# Designing an antibody Fv against a histidine phosphatase family protein from Paenibacillaceae

Target sequence: MTIFYLVRHGEPDWGLKEERNLKGAMRDYVPLTAQGVIQAEQVLDTNSDLVNCEVIISSPYTRSLQTAAIINRGLGKPLQVEFDLHEWTPDNWQAATVNEIEELWRDYMEHGGCYPSGEIKLWESRENLLNRTSQVLKKYVNHSKVMVVCHGMVIATLMQLISEDVQLCGVYEYALNP

Starting Fv, with heavy and light chains each numbered sequentially: VH: QVQLQESGPGLVAPSQSLSITCTVSGFSVEFYAFNWVRQPPGKGLEWLGMILVLDVTYYNSALKSRLSISKDNSKSQVFLKMNSLHTDDTARYYCARAEYKSVKYWGQGTTLTVSS VL: DIVLTQSPASLSASVGETVTITCRASGNAGKYLAWYQQKQGKSPQLLVYYTDRLFDGVPSRFSGSGSGTQYSLKINSLQPEDFGSYYCQHGSTTSWTFGGGTKLEIK

Predicted complex (target, then binder):
């Protein structure tokens, strides 16, 4: 049995995204805020069992990787980047406006993350999100404890949570049998 | 067109084992959570257990030693097995697809009678 | 484990009345509390999830509320189709539990 400790990244600098009018994938390069750094620094203080993780895996997005690096500063564990741990994609990185992203998220929720028969939506389906993230977790089932630094929608969908309940730098346990 | 249909033996003797199959259509079982719930005649709903995404299982603590839940993705089926049946296990058994820790879709249920 | 106690166990009311059914939890149940309606001989149907969110297609005369250990389902202006049994349910990461039920009968 492998215990995955799912960690949501710290507060990202969305102000920089707006200030620079970042589009598409560039939105995922913004760093953590100063508060986001503090959140990441405090993770081990309130989650001491994380010191027993054998490996840390992280989404490629800056906010996730920066959070993982900060947590690992005192641990010195192997850190792996897993592309398929990236956040739910509302727009296939096609530079949608904030209003368009909100509409895409609403449409995702209204359809339960499923495409209508014979249609393809711009937003990433629930099935694709779960398939790509679960394939990553399955690569690590030969470990006892694995830290996974990732995103709100990834954690919420795996854990069947309302996405608003997933806290920044919150830690969630997910046990998986081989 | 999400549909869940339970099928089971109907009548079983005490001390025997039960296997109920939930056949689903309209979606892949691999990526959804399922719960089993029963309702004795004239009584309320009782949660038996669940199987989550990636086949993680949890059971009602009072019944855990007798229960097993599994999925077969290739057959679009979810299974409930229960050992050492008692007459108190007489109930209607429901397969249920869950979301946000609540049941979004219920099967029609199948009646199990445990009697000599 | 959380135990849910529903009250009243049965309730008689007339069409057009407003009724409230309560669900008391033995400990903090958070926001993952749901309500179901079950008509005689039928499967349950989801009404409310996450304490106060209406499931798709449920009439707006239904509403849920509560926090901590006290939760309510309110039905405004009862209709003939609203008579039946009602159950609350709590879900945690590892276990679910149902309330004992409330039978709503026509007066």
């Amino acid at each position: 049995m492998t215990i995955f400790y799912l960690v949501r990244h710290g507060e990202p600098d969305w102000g920089l995204k707006e200030e620079r009018n970042l589009k598409g994938a560039m939105r995922d390069y913004v760093p953590l805020t100063a508060q986001g750094v503090i959140q990441a620094e405090q993770v081990l203080d309130t989650n001491s069992d994380l010191v027993n993780c054998e490996v840390i895996i992280s989404s490629p997005y800056t906010r996730s990787l920066q959070t993982a690096a900060i947590i690992n500063r005192g641990l010195g564990k192997p850190l792996q980047v897993e592309f398929d741990l990236h956040e739910w994609t509302p727009d296939n990185w096609q530079a949608a406006t904030v209003n368009e992203i909100e509409e895409l998220w609403r449409d995702y929720m209204e359809h339960g993350g499923c495409y209508p028969s014979g249609e393809i939506k711009l937003w990433e389906s629930r099935e694709n999100l779960l398939n790509r993230t679960s394939q990553v977790l399955k690569k690590y089932v030969n470990h006892s404890k694995v830290m996974v630094v990732c995103h709100g929608m990834v954690i919420a969908t795996l854990m069947q949570l309302i996405s608003e309940d997933v806290q920044l730098c919150g830690v969630y346990e997910y046990a998986l049998n081989p | 067109q999400v549909q869940l249909q339970e099928s089971g033996p109907g009548l079983v003797a005490p001390s025997q084992s039960l296997s109920i199959t939930c056949t689903v259509s309209g979606f892949s079982v691999e990526f959804y959570a399922f719960n089993w719930v029963r309702q004795p005649p004239g009584k309320g709903l009782e949660w038996l257990g669940m199987i989550l995404v990636l086949d993680v299982t949890y059971y009602n603590s009072a019944l855990k030693s007798r229960l097993s839940i599994s999925k077969d993705n290739s057959k679009s089926q979810v299974f409930l097995k229960m050992n050492s049946l008692h007459t108190d296990d007489t109930a209607r058994y429901y397969c249920a697809r869950a979301e946000y820790k609540s049941v979004k879709y219920w099967g029609q249920g199948t009646t199990l009678t445990v009697s000599s | 484990d959380i135990v849910l106690t529903q009250s009243p166990a049965s309730l008689s009311a007339s069409v057009g009345e407003t009724v409230t059914i309560t669900c008391r939890a033995s400990g903090n149940a958070g926001k993952y509390l749901a309500w179901y309606q079950q008509k005689q001989g039928k499967s349950p149907q989801l009404l409310v999830y996450y304490t106060d969110r209406l499931f798709d297609g449920v009439p707006s005369r239904f509403s849920g509320s509560g926090s901590g250990t006290q939760y309510s389902l309110k039905i405004n202006s009862l209709q003939p189709e609203d008579f039946g049994s009602y159950y609350c349910q709590h879900g945690s990461t590892t276990s679910w539990t149902f309330g004992g039920g409330t039978k709503l009968e026509i007066k």

All structures and effects described here come from computational prediction, not measurement, and real binding may differ.

1. What does heavy Y32→D do in CDR-H1? The modelled interaction gets stronger, and this mutant becomes the running best. The tyrosine rests against target R126, whereas the aspartate forms a salt bridge with it, suggesting that an opposite charge suits this arginine better than a ring does. In CDR-H2, heavy V53 also reaches target L158, and heavy L54 trades target Y174 for L137 and K138.

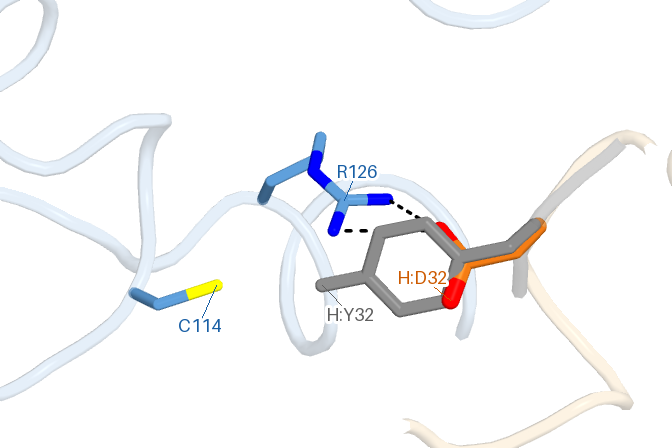
Heavy Y32→D beside target C114 and R126, with the old side chain in gray, the new one in orange and target residues in blue. The close-ups each come from a single predicted structure, whose polar contacts are dashed; the text counts only contacts that most of the models share.

2. How does heavy A33→P + light Y32→F + light S92→A fare? It is predicted to be very damaging and is dropped. In the running best, heavy A33 lies against target Q160, while light S92 in CDR-L3 has no stable contact. Light Y32, in CDR-L1, touches target L161, I162 and D165 and hydrogen-bonds to D165 and the I162 backbone. The mutant cannot be placed reliably on the target. The missing tyrosine hydroxyl could be responsible, as could a proline constraining CDR-H1.

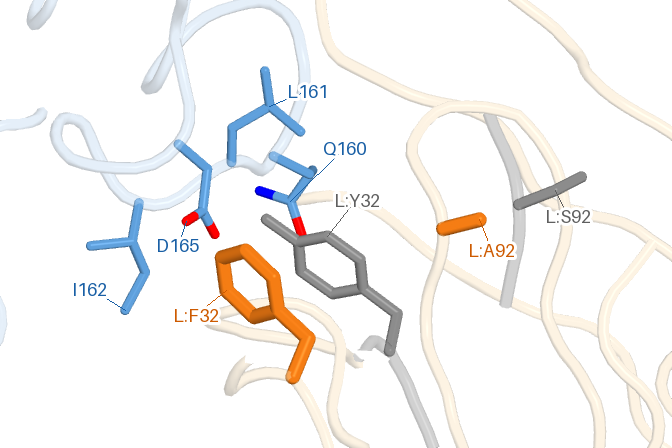
Light Y32→F and light S92→A, with target Q160, L161, I162 and D165.

3. What follows from heavy D32→E + heavy K101→R? The pair is predicted to be advantageous, and both mutations join the running best. Glutamate keeps the salt bridge to target R126. In CDR-H3, the lysine only grazes target M159, Q160 and L161, but arginine hydrogen-bonds to the M159 backbone and settles against the other two. Heavy E99 also gains a salt bridge to target R126, and the heavy T57 backbone bonds to target N177. Arginine's broad hydrogen-bonding head plausibly helps, though neither mutation is tested alone.

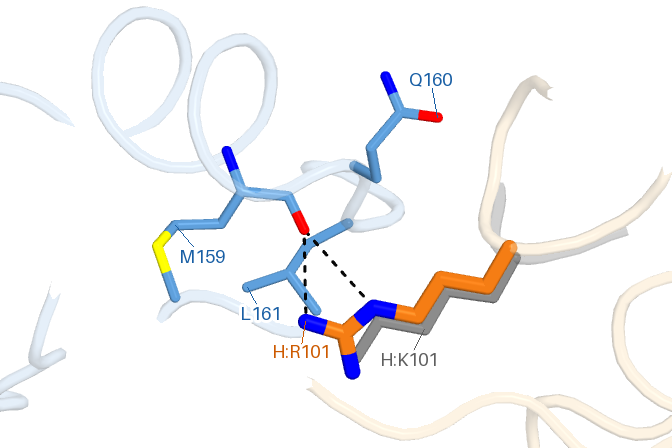
Heavy K101→R with target M159, Q160 and L161.

4. Does heavy L52→Q in CDR-H2 make a difference? It is predicted to be tolerated without benefit, so the leucine stays. Leucine sits against target Y174, which glutamine hardly reaches. Heavy V53 loses its backbone hydrogen bond to target Y174, and heavy L54 leaves target L137 and K138. New contacts may compensate: the heavy F31 backbone bonds to target R126, and heavy V53 meets target Q160.

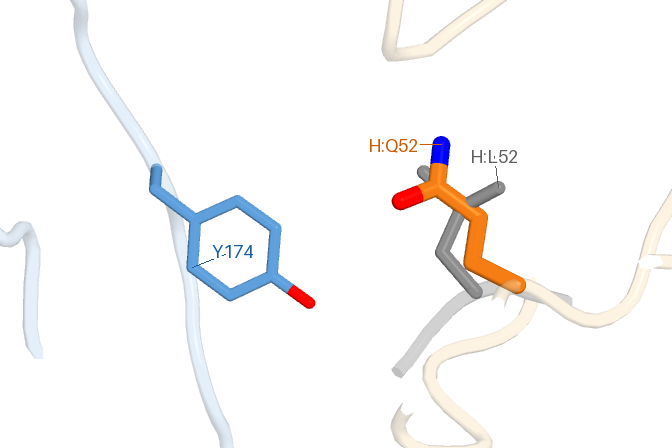
Heavy L52→Q beside target Y174.

5. What happens with heavy F31→Y + heavy E32→Y + heavy V53→F? The modelled interaction gets weaker, and the running best stands. Heavy Y31 keeps the ring's contacts with target E127, L130 and N131 and adds hydrogen bonds to R126 and N131. However, heavy Y32 gives up the salt bridge to target R126. Heavy F53 still touches target L130 and L158 but lacks the backbone bond to Y174, and neighbouring CDR-H2 contacts slip. The lost charge pairing and a bulkier loop may together outweigh the new bonds.

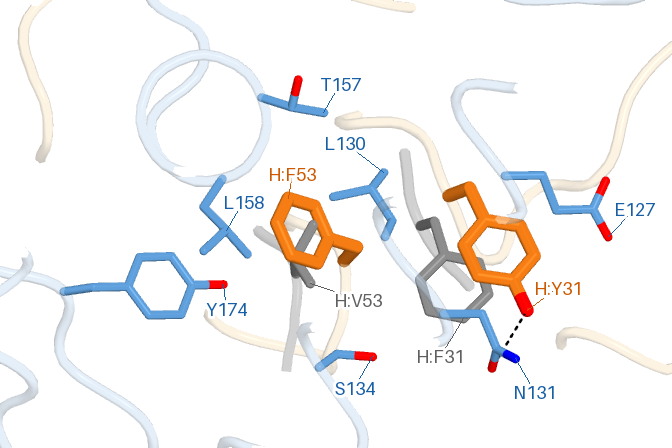
Heavy F31→Y and heavy V53→F among target E127, L130, N131, L158 and Y174.

6. What is the effect of heavy F31→K + heavy R97→D? This mutant is predicted to be very harmful and is set aside. Beforehand, heavy F31 covers target E127, L130 and N131, and heavy R97 in CDR-H3 sits near the like charge of target R126. Aspartate might seem a better neighbour for that arginine, but no dependable complex emerges to inspect. Removing the aromatic ring or disturbing the base of CDR-H3 could each be the cause.

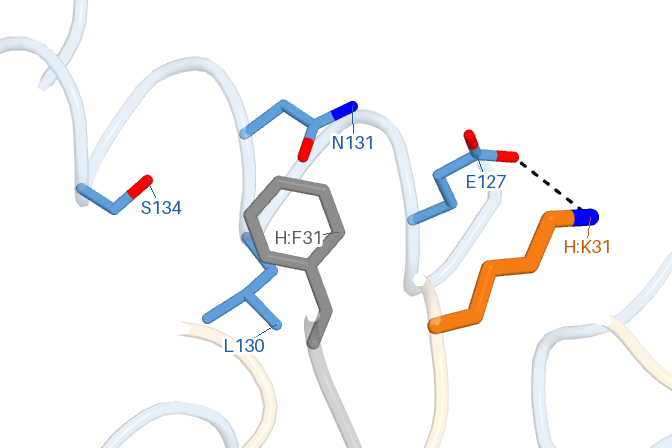
Heavy F31→K with target E127, L130, N131 and S134.

7. How does heavy L52→Q + heavy A98→Q compare with the running best? The modelled interaction is about as strong, and neither mutation is kept. In CDR-H3, heavy Q98 lies against target Q160, which alanine only brushes. Heavy Q52 gives up target Y174, and the surrounding contacts shift as in mutant 4. Filling the space beside target Q160 in this way appears to add little.

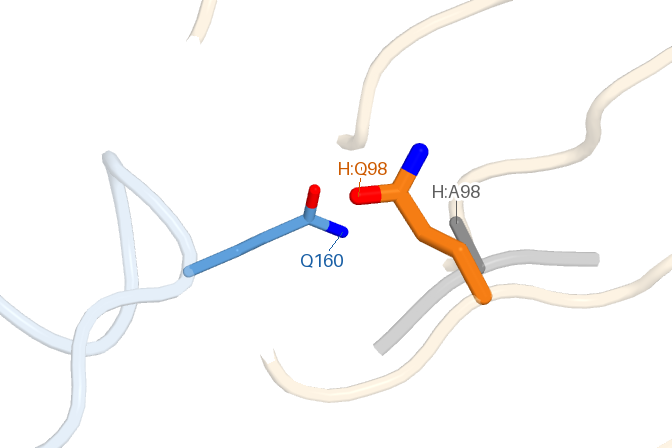
Heavy A98→Q beside target Q160.

8. What about heavy A33→P + light Y32→F, with light S92 left alone? The pair is predicted to be severely damaging and is not adopted. No credible binding arrangement replaces the one in which heavy A33 meets target Q160 and light Y32 bonds to target I162 and D165. A loss like that of mutant 2 therefore does not require light S92→A.

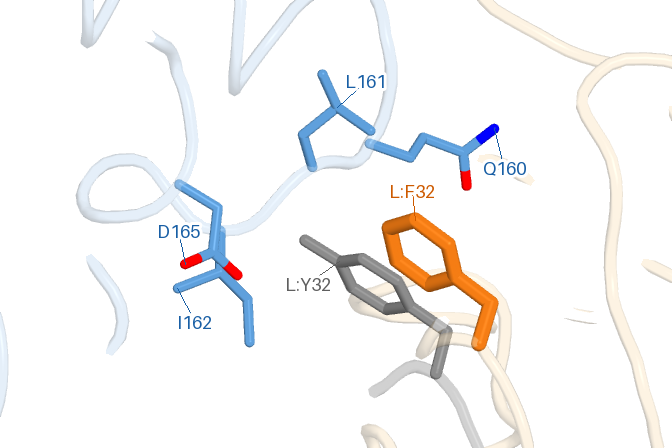
Light Y32→F with target Q160, L161, I162 and D165.

9. What does light Y32→F do by itself? The modelled interaction gets much weaker, so the tyrosine stays. Phenylalanine retains the ring that lies against target L161, I162 and D165, but it lacks the hydroxyl needed for hydrogen bonds to D165 and the I162 backbone. With only that group removed, the Fv's position on the target becomes uncertain, which suggests that these bonds anchor the light chain.

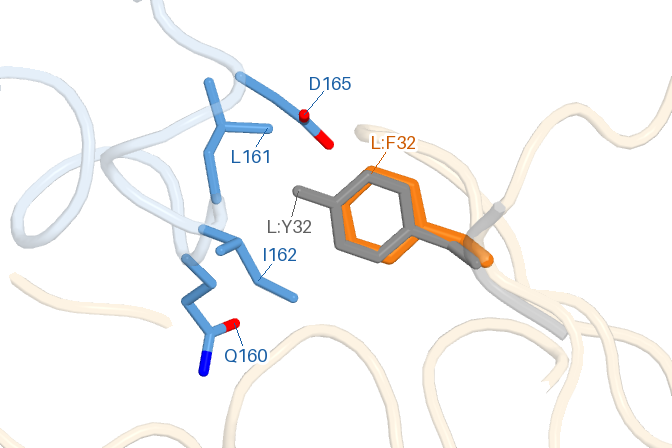
The single mutation light Y32→F near target Q160, L161, I162 and D165.

10. Where does heavy A33→P + heavy V56→S + light Y32→F lead? The combination is predicted to be highly harmful, leaving the running best unchanged. Besides the two positions altered in mutant 8, it changes a CDR-H2 valine that touches target Y174 and L176. The new complex is too uncertain for its contacts to be read. Because light Y32→F is enough to cause such a loss, this says little about either heavy mutation.

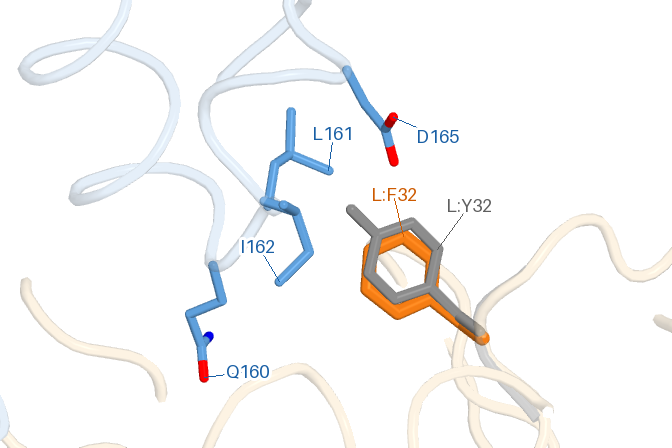
Light Y32→F shown against target Q160, L161, I162 and D165.

11. How does the Fv respond to heavy Y58→F in CDR-H2? Its modelled interaction gets far weaker, and the mutation is discarded. The tyrosine only skims target A175, and phenylalanine has no consistent contact, so direct contacts do not explain the size of the loss. The loop may shift as a whole: heavy L54 leaves target L137, heavy V56 leaves target Y174, and heavy T57 loses its backbone bond to target N177.

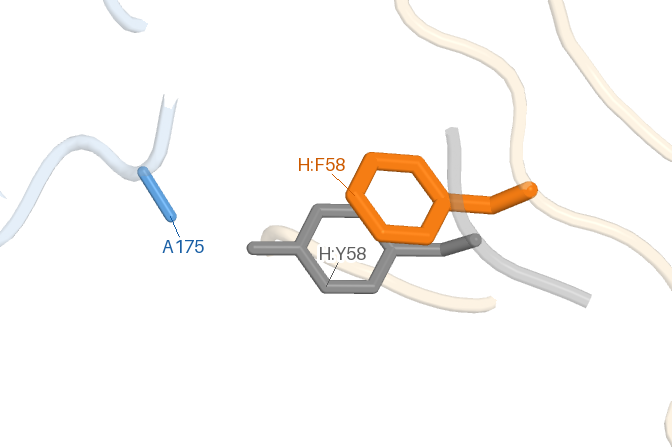
Heavy Y58→F beside target A175.

12. What comes of heavy L54→F + heavy Y100→F? Together they are predicted to be strongly damaging, and neither is carried forward. In CDR-H3, heavy F100 touches target L161 and I162 just as tyrosine does. Heavy F54 keeps target S134 and L176 but exchanges L137 and K138 for L130, and CDR-H2 loses its backbone bonds to target Y174 and N177. A ring may fit poorly in the leucine's place, although a cost from losing the heavy Y100 hydroxyl cannot be excluded.

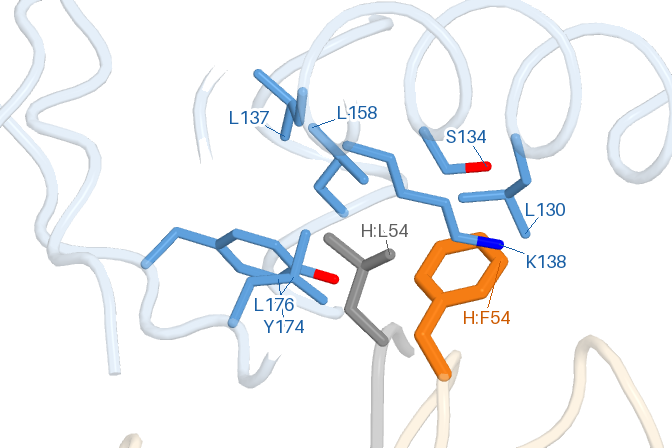
Heavy L54→F among target L130, S134, L137, K138, Y174 and L176.

13. What does heavy L52→Y + heavy V56→S + heavy T57→I do? These CDR-H2 mutations are predicted to be helpful as a set, and all enter the running best. Where leucine touches only target Y174, heavy Y52 also reaches L158 and Q160 and hydrogen-bonds to the T157 backbone. Heavy S56 stays against target Y174 and swaps contact with L176 for a bond to the A175 backbone. Heavy Y58 now meets target P178, and light T93 meets target M159. Against this, heavy I57 loses threonine's bonds to target N177, and heavy E99 loses its salt bridge to target R126. The wider packing and new backbone bonds probably outweigh those losses, but no single mutation can be credited.

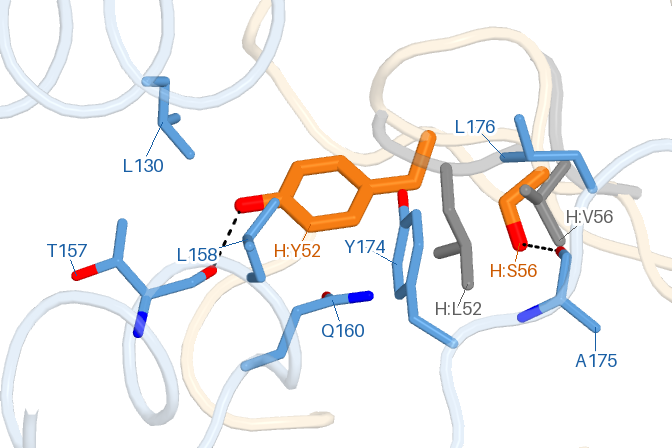
Heavy L52→Y and heavy V56→S with target T157, L158, Q160, Y174, A175 and L176.

14. How does heavy F31→H + heavy Y52→Q + light R53→I turn out? The modelled interaction gets much weaker, so the running best is retained. Heavy H31 keeps target L130 and N131 but loses E127. Heavy Q52 merely grazes target Q160, without tyrosine's packing or its bond to the T157 backbone. In CDR-L2, light I53 loses arginine's contact with target I162. All three sites give up contacts, so the cost may be shared.

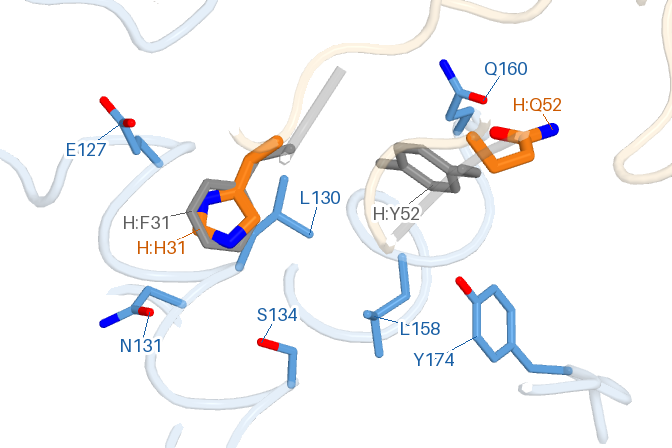
Heavy F31→H and heavy Y52→Q with target E127, L130, N131, L158, Q160 and Y174.

The best design overall is mutant 13, whose predicted interaction is far stronger than that of the starting Fv and whose interface is modelled with confidence. Its mutations are all in the heavy chain: Y32→E + L52→Y + V56→S + T57→I + K101→R.

Final Fv: VH: QVQLQESGPGLVAPSQSLSITCTVSGFSVEFEAFNWVRQPPGKGLEWLGMIYVLDSIYYNSALKSRLSISKDNSKSQVFLKMNSLHTDDTARYYCARAEYRSVKYWGQGTTLTVSS VL: DIVLTQSPASLSASVGETVTITCRASGNAGKYLAWYQQKQGKSPQLLVYYTDRLFDGVPSRFSGSGSGTQYSLKINSLQPEDFGSYYCQHGSTTSWTFGGGTKLEIK

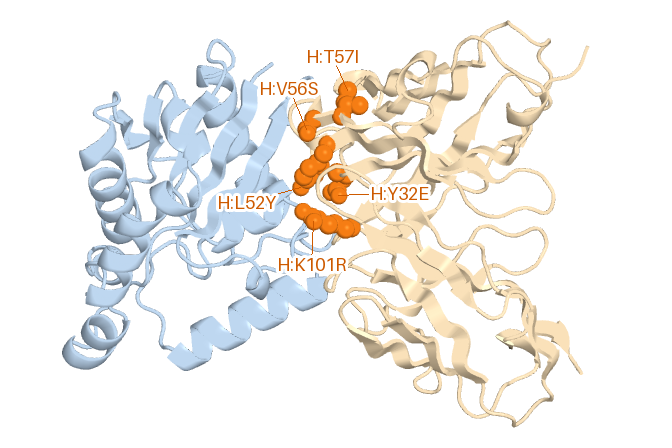
The final complex, with the target in pale blue, the Fv in pale orange and side chains that differ from the start as orange spheres.

What does this target want from a binder? Along the target helix bearing R126, the predictions favor an acidic residue at heavy 32 to pair with that arginine, phenylalanine at heavy 31 over target E127, L130 and N131, and aliphatic side chains at heavy 53 and 54. Around target T157 and the Y174 strand, they favor heavy Y52, S56 and I57 as a group, with the two hydroxyls bonding to the target backbone. From target M159 to D165, they favor arginine at heavy 101, tested only alongside heavy E32, and especially tyrosine at light 32. Heavy Y100, light Y50 and light R53 complete the packing around target I162.

The predictions most clearly disfavor removing the hydroxyl from light Y32 or heavy Y58, even though the latter makes little direct contact. Rings at heavy 53 or 54, lysine or histidine at heavy 31, aspartate at heavy 97 and isoleucine at light 53 also warrant caution, though the evidence against them comes only from combined mutations.